Substitutions in a minibinder against the copper chaperone PCu(A)C

The target is the copper chaperone PCu(A)C from a Xanthomonadales bacterium. The site is a methionine-rich patch of strands bordered by loops rich in proline and glycine.

Target sequence: MNRKLAHPFALLALGAASLPLEAMEIEQAWARATPPGATLSAAFLTIRDDLGGGDRLLGATTPAAGRVELHESIMDGEMMRMRPLPDGIEIPAGGEVSLAPGGMHLMLLDLPAPLLAGQSVPLTLQFDQAGAQTVELTIRAPGEGEHGGHEHHHH

Starting binder, a helical design of 87 residues: SLAEKLEAIIERLESIAPGPKMAEILSFAVLELQDLVDEEAGENEEVREIFREYYEEMSKVMGEEDVSREEFIEILKKLVEKFREVQ

Here is the predicted structure of the unmutated complex.
């Protein structure tokens, strides 16, 4: 039976136990709105490993798409090509990975309905070590979001 | 340049025969174009405003019951010319 002396510092130190364990920090998860009849879109986010263990993103799911694939865009001369990342995306220990336009992204496939600007839908990320983690995926209008000072224009 | 990269998309679309995958092919082209605009426009509101105007035209074509690759490509060709005017 381990007896610990109750000290005010010990109580303050126990407050740190309220932090989530093995959770990745997921920031600014968003996806592109789609034209009518579109069958696919893309989503973006930043993953940060604040706890320092490292991990690997293996996949994702959302009710807004039939399936989700991890992809990377690569410039081949003047042509952009997208390729799947079947082995997932490594998150370096204590580091971060950005899924952003022109780079790595989540390809949202077999859309059952258009993605409408202003919607939010759940996105569940599957990590090798951290397991499942769900965030809100915000749907952005075309050309919105890359310029922080711009709102919907009006001439 | 944004215009040159968009011309590459047009050339690819012109090389594809019409078929049952046209909606998917055009959906992918729209994603490519959005990525190019996000990367190349930066803080250039004129590029973004031009893109939004032509995105509405692309949306009309893609919303048609019988989607026309030729109409979609014509919209992209006009967009190339607009992008050249502001570069």
């Amino acid at each position: 039976m381990n007896r610990k002396l109750a000290h005010p510092f010990a109580l303050l130190a126990l407050g740190a136990a309220s932090l989530p364990l093995e959770a990745m920090e997921i920031e600014q998860a968003w996806a592109r709105a789609t034209p009518p009849g579109a069958t696919l879109s893309a989503a973006f986010l930043t993953i940060r490993d604040d706890l320092g263990g490292g991990d690997r993103l293996l996949g994702a799911t959302t009710p807004a798409a039939g399936r989700v694939e991890l992809h990377e865009s690569i410039m081949d001369g003047e042509m952009m090509r997208m390729r799947p990342l079947p082995d997932g995306i490594e998150i370096p220990a204590g580091g971060e990975v950005s899924l952003a336009p022109g780079g790595m992204h989540l390809m949202l496939l077999d859309l059952p309905a258009p993605l409408l600007a202003g919607q939010s839908v759940p996105l569940t990320l599957q990590f090798d070590q951290a397991g499942a983690q769900t965030v809100e995926l915000t749907i952005r209008a075309p050309g919105e979001g890359e310029h922080g000072g711009h709102e919907h224009h009006h001439h | 340049s944004l215009a040159e990269k968009l011309e590459a998309i047009i050339e690819r679309l012109e090389s594809i025969a019409p078929g049952p995958k046209m909606a998917e092919i055009l959906s992918f082209a729209v994603l490519e174009l959005q990525d190019l605009v996000d990367e190349e426009a930066g803080e250039n509101e004129e590029v973004r405003e031009i893109f939004r105007e032509y995105y509405e035209e692309m949306s009309k074509v893609m919303g048609e019951e019988d989607v026309s690759r030729e109409e979609f490509i014509e919209i992209l060709k006009k967009l190339v010319e607009k992008f050249r005017e502001v570069q």

Binder helix 2 lies across the strands, helix 1 sits beside target M75 and E78, and helix 3 meets the loops bearing target P35 and P142. All structures and outcomes are computed rather than measured, so every effect on binding is a prediction. Each round modifies the template, meaning the best design so far. Residues belong to the binder unless marked as the target's.

1. The K5R, L31W, R52H variant is predicted to bind far less tightly than the starting template, which is retained. In the template, K5 rests on target M75 and E78, L31 sits against target L40, S41, A42 and M107, and R52 hydrogen-bonds to the backbone of target G143. The variant cannot be placed reliably, so its contacts are unknown. Tryptophan may be too bulky for the space leucine fills.

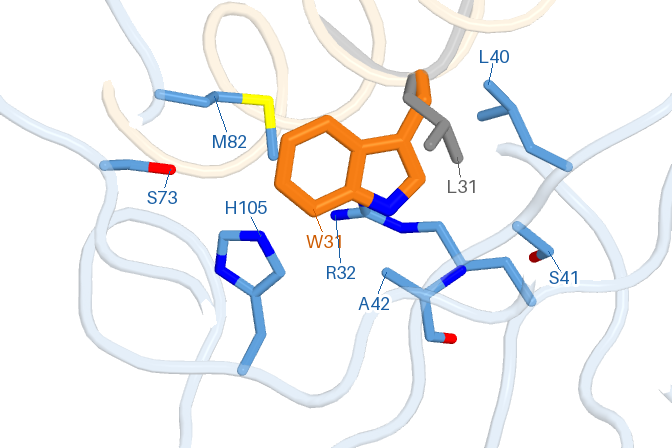
L31W beside target R32, L40, A42 and M82, with the old side chain gray, the new one orange and target residues blue. Dashes in these pictures mark polar contacts in a single prediction; the discussion ignores those that don't recur across predictions.

2. Applied together, E4K, E32Q and G42K are predicted to benefit binding, and the variant becomes the template. On helix 1, lysine replaces a like charge near target E78 and lies against that residue. On helix 2, E32 only grazes target M80 and M82, whereas Q32 packs against target M80 and hydrogen-bonds to its backbone, which R12 now also does. Loop residue K42 remains peripheral. Relieved repulsion and the new hydrogen bonds plausibly contribute.

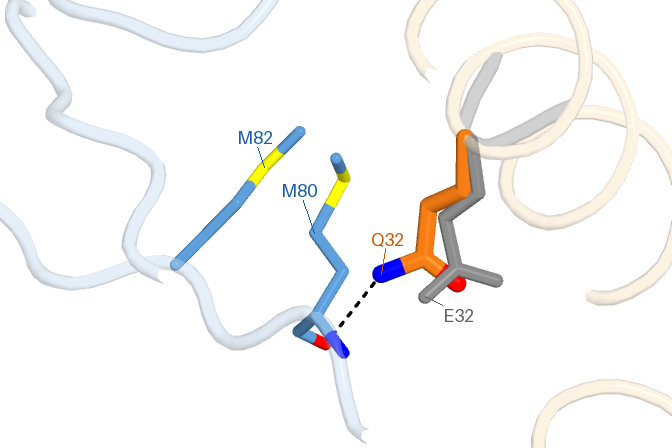
E32Q beside target M80 and M82.

3. The A23N, Q34W, M62Y mutant looks like a large step backward in the model and is discarded. Each new side chain adds contact: N23 hydrogen-bonds to the backbone of target G37, W34 reaches target A141 and P142, and Y62 reaches target A38. However, S27 leaves target A38 and L31 leaves target M107, suggesting that bulk at the edges unseats helix 2.

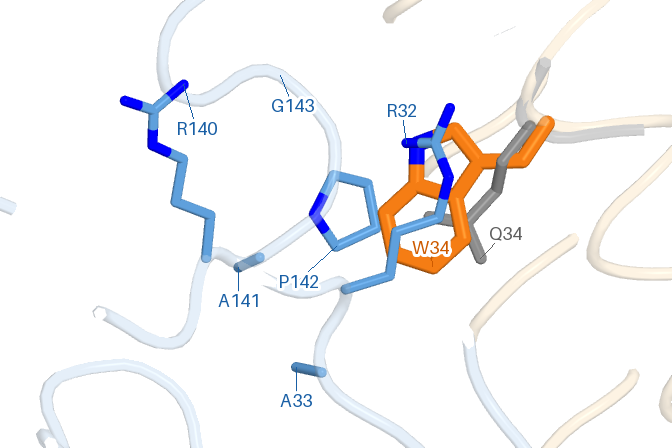
Q34W beside target R32, A141 and P142.

4. In silico, the affinity of the F28R, K42L, M62E variant falls far below that of the template, which stands. F28 covers target M82 and M107, while R28 meets only target L40. E62 gives up methionine's contact with target P35, and L42 makes no lasting contact. Placing charges against nonpolar surfaces may be costly, although the substitutions cannot be judged separately.

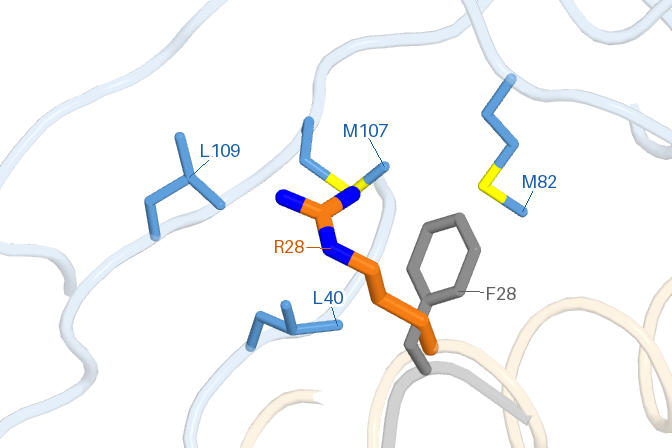
F28R beside target L40, M82 and M107.

5. Relative to the template, K4R, L31H and D35N make the predicted interaction much weaker and are dropped. R4 still lies on target E78. H31 hydrogen-bonds to target R32 but withdraws from target S41 and A42. N35 reduces a salt bridge with target R32 to a neutral hydrogen bond and loses target M80, P101 and G102. The new polar bonds apparently cannot repay the lost packing and charge pairing.

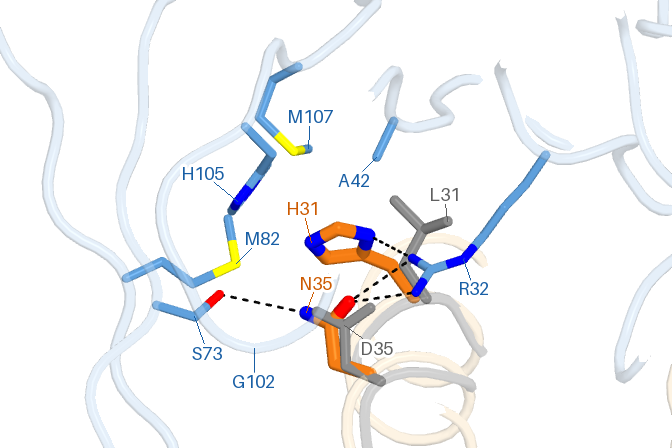
L31H and D35N beside target R32, A42, M82 and M107.

6. The K5E, R12M, Y55H variant is expected to bind far less tightly than the template and is set aside. E5 loosens lysine's hold on target M75 and E78, perhaps through repulsion between the glutamates. M12 lacks arginine's hydrogen bond to the backbone of target M80. On helix 3, Y55 spans target P35 and P142, but the smaller H55 reaches only the latter.

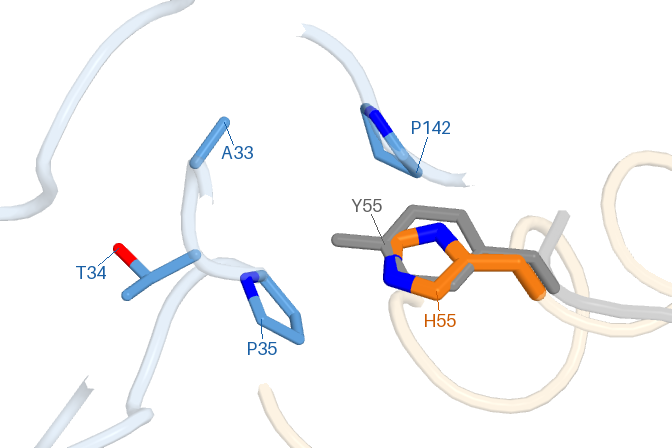
Y55H beside target P35 and P142.

7. In combination, F28W, L31Q and L36I are predicted to be detrimental to binding, so the template is unchanged. W28 keeps target M82 and M107 and adds target L40 and H71. Q31 hydrogen-bonds to target R32 and A42 but loses target M107, and I36 draws back from target M80. The added contacts do not explain the decline; one possible cost is stripping water from an amide in leucine's place.

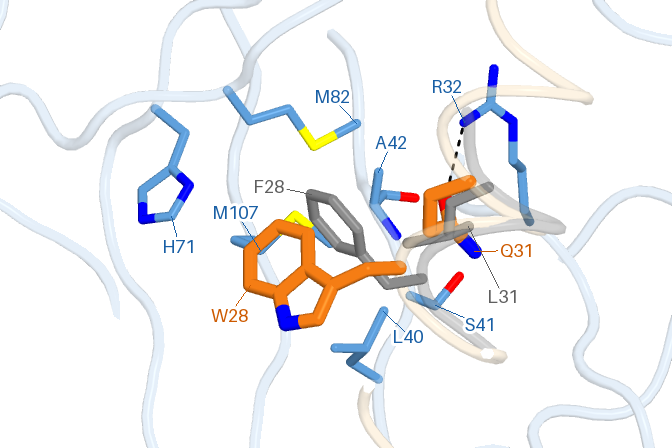
L31Q and F28W beside target R32, L40, A42, H71 and M107.

8. As modelled, the K4R, L31M, Q32L mutant looks like a major setback and is not kept. R4 gains a salt bridge with target E78, and M31 retains leucine's partners while adding target M82. L32 cannot make glutamine's hydrogen bond to the backbone of target M80, and R12 loses its bond there too. F28 also leaves target M107. These losses may outweigh the extra packing.

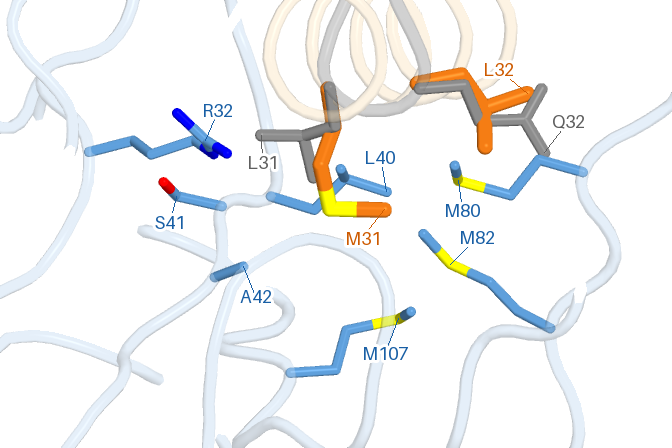
L31M and Q32L beside target L40, M80, M82 and M107.

9. The computed affinity of the E24K, D35W, F51Q variant declines sharply, and the template stays. W35 keeps aspartate's packing partners and adds target M75, but forfeits the salt bridge with target R32. Q51 largely abandons phenylalanine's contact with target P142 and G143, while position 24 remains marginal. As in round 5, the lost charge pair is a likely contributor.

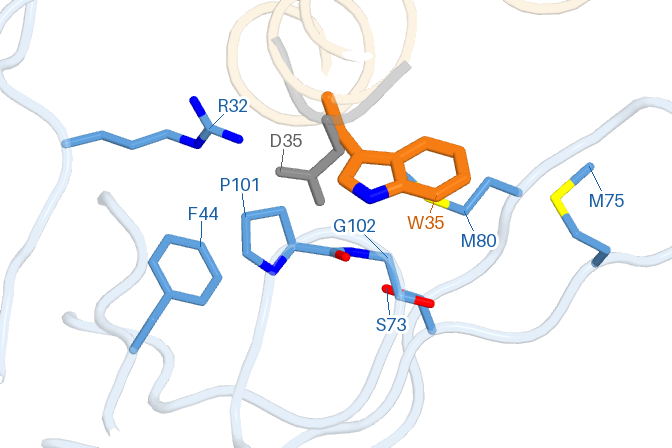
D35W beside target R32, M75, M80 and P101.

10. Compared with the template, K4E, Q32E and R52E weaken the modelled interaction and are rejected. The first two reverse substitutions from round 2: E4 again puts a negative charge near target E78, and E32 loses the backbone hydrogen bond to target M80, as does R12. E52 touches target G143 without arginine's hydrogen bond. This fits the interpretation of round 2, though R52E prevents a clean test.

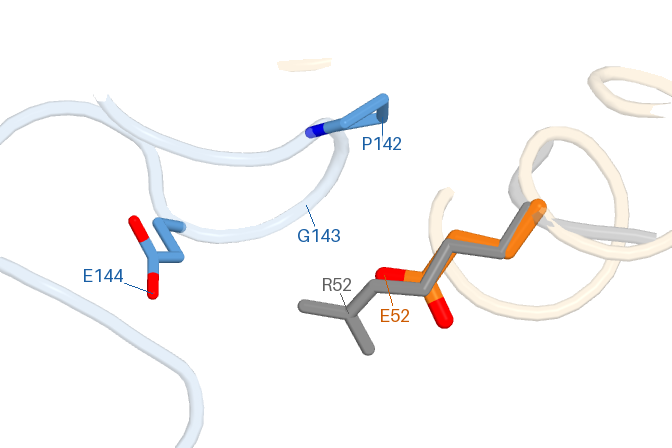
R52E beside target P142, G143 and E144.

11. The E24T, E39V, R52L variant is predicted to bind more tightly than the template and replaces it. Where E24 only brushes the surface, the shorter T24 hydrogen-bonds to target T39. L52 trades the backbone bond with target G143 for packing against target P142, whose ring suits a nonpolar partner. V39 remains at the fringe, and M62 gains target A38. Positions 24 and 52 are plausible sources of the gain, but neither is tested alone.

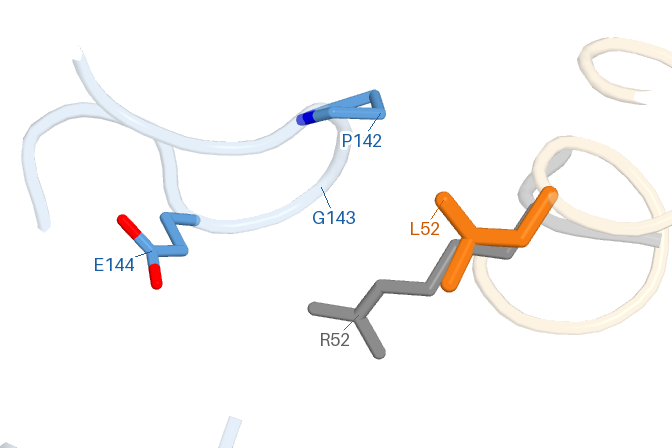
R52L beside target P142, G143 and E144.

12. Applied to this template, L31I, Q32M and M62R are predicted to harm binding severely and are not carried forward. I31 keeps target L40 and S41 but loses target A42 and M107, suggesting that branching matters even at equal size. M32 exchanges the backbone bond to target M80 for packing, and R62 slips off target P35. T24 and S27 also lose their hydrogen bonds to target T39.

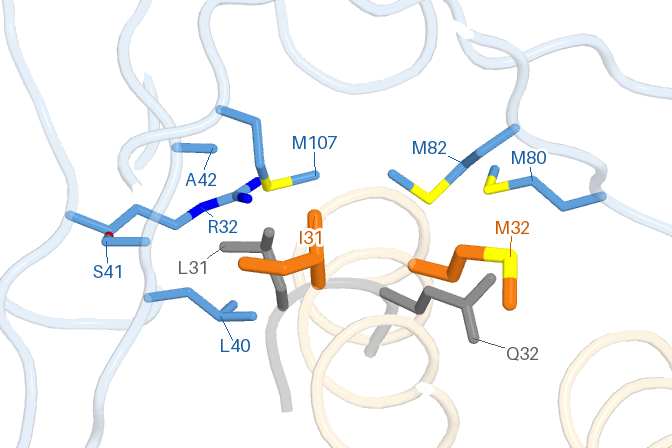
L31I and Q32M beside target L40, A42, M80 and M107.

13. The F28K, R48E, E74D mutant looks like a wash in the model, leaving the template in place. K28 retains target M82 but loses target L40 and M107. E48 lies on target G143 as arginine does, and position 74 on helix 4 stays out of contact. New packing by A8, R12 and Q32 may compensate. An aromatic ring at position 28 thus appears dispensable here, and a positive charge there is unlikely to explain round 4 by itself.

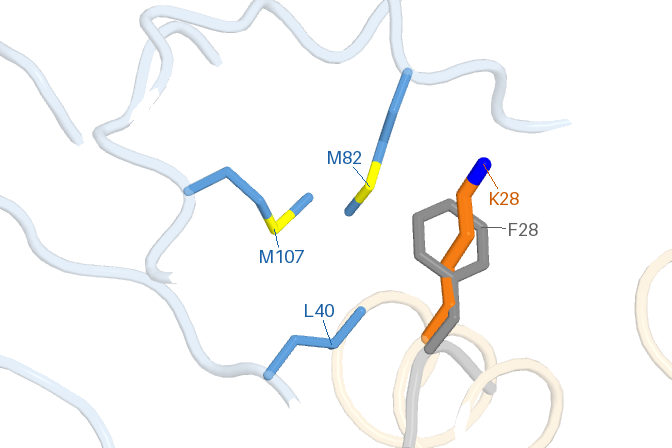
F28K beside target L40, M82 and M107.

14. In silico, affinity drops steeply for the L31A, D38R, E43L variant, and the template is retained. No dependable arrangement of the complex emerges, so any explanation rests on the template's contacts. Alanine would leave much of the L31 site unfilled, and R38 would turn a salt bridge with target R32 into repulsion. Loop residue E43 has no persistent contact to lose.

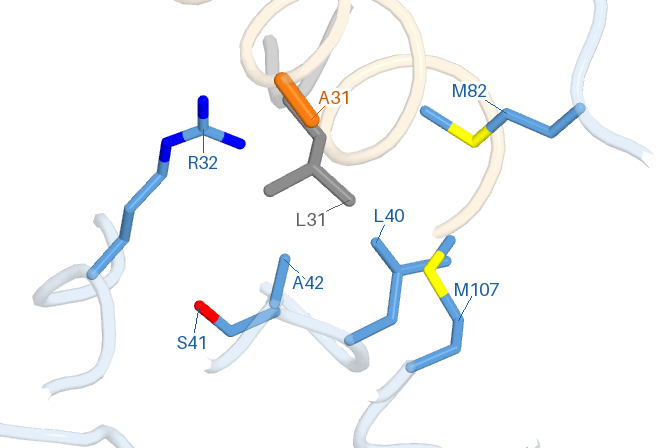
L31A beside target L40, S41, A42 and M107.

15. Relative to the template, L36D, D38L and R48K make the predicted interaction far weaker and are discarded. D36 nearly loses leucine's contact with target M80. L38 packs against target P101, G143 and G145 but cannot pair with target R32, while K48 stays on target G143. K5 also leaves target M75 and E78. Moving the acid from position 38 to 36 probably suits neither the target's arginine nor its methionine.

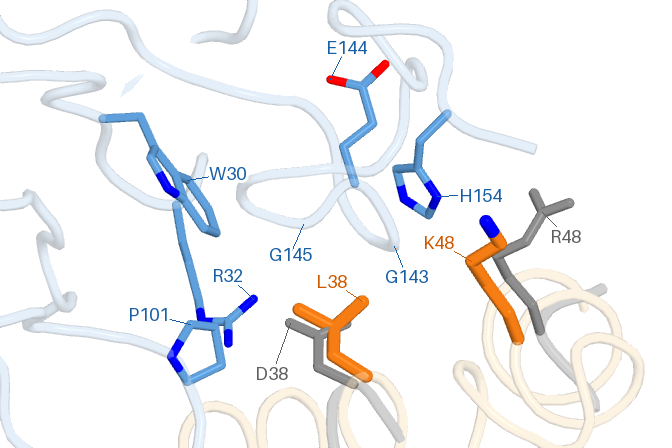
D38L and R48K beside target R32, P101, G143 and G145.

16. The E45P, R48E, G63A variant is expected to bind about as tightly as the template, which is kept. All three positions are on helix 3. P45 loses a faint contact with target H155, E48 preserves packing on target G143, and A63 adds a methyl group against target P36. As in round 13, the charge at position 48 seems to matter little.

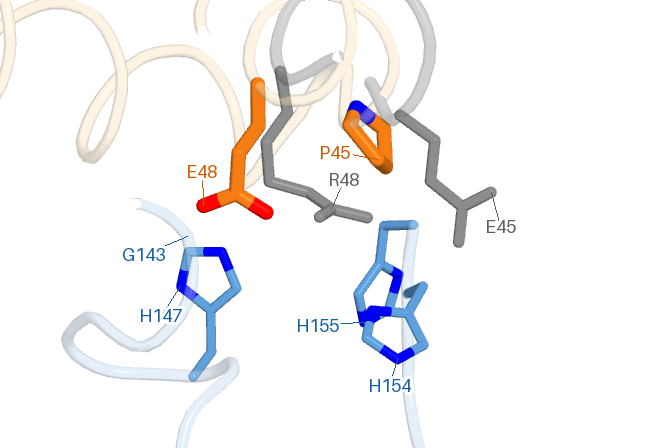
R48E and E45P beside target G143 and H155.

17. Together, S1K, K4R and M62W are predicted to impair binding and are not adopted. Position 1 only skims target E78 before and after, and R4 engages that glutamate less closely than K4. W62 keeps target P35 and A38 and adds packing and a backbone hydrogen bond at target G37. The contacts do not clearly account for the decline.

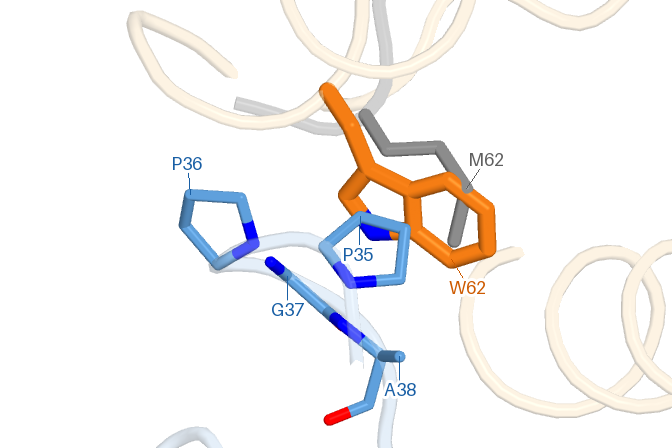
M62W beside target P35, G37 and A38.

The best design overall is the template from round 11, carrying E4K, E24T, E32Q, E39V, G42K and R52L. It is predicted to bind better than the starting design, and its interface is modelled with confidence.

Final binder sequence: SLAKKLEAIIERLESIAPGPKMATILSFAVLQLQDLVDVEAKENEEVREIFLEYYEEMSKVMGEEDVSREEFIEILKKLVEKFREVQ

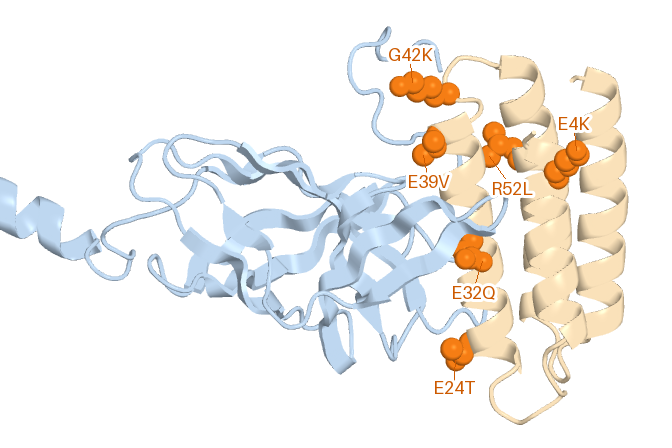
The final complex, with the target pale blue, the binder pale orange and side chains that differ from the start as orange spheres.

The predictions favor an interface carried by helix 2, although every preference is inferred from substitutions made in groups. Leucine at position 31 fits against target L40, S41, A42 and M107, and aspartates at 35 and 38 pair with target R32. Around them, the models favor small hydroxyl side chains at 24 and 27 for target T39, an amide at 32 for the backbone of target M80, and leucine at 36 against that methionine. Position 28 covers nonpolar surface with phenylalanine but can tolerate lysine.

On the flanks, the predictions favor lysines at positions 4 and 5 near target E78, and nonpolar or aromatic side chains (L52, Y55, M62) against target P35 and P142. They disfavor replacing L31, whether with a larger, smaller, polar or differently shaped residue, and removing either acid facing target R32. Acids near target E78 and charged or aromatic residues at position 62 also accompany weaker predicted binding. Extra contacts from a bulky side chain do not by themselves signal a better design.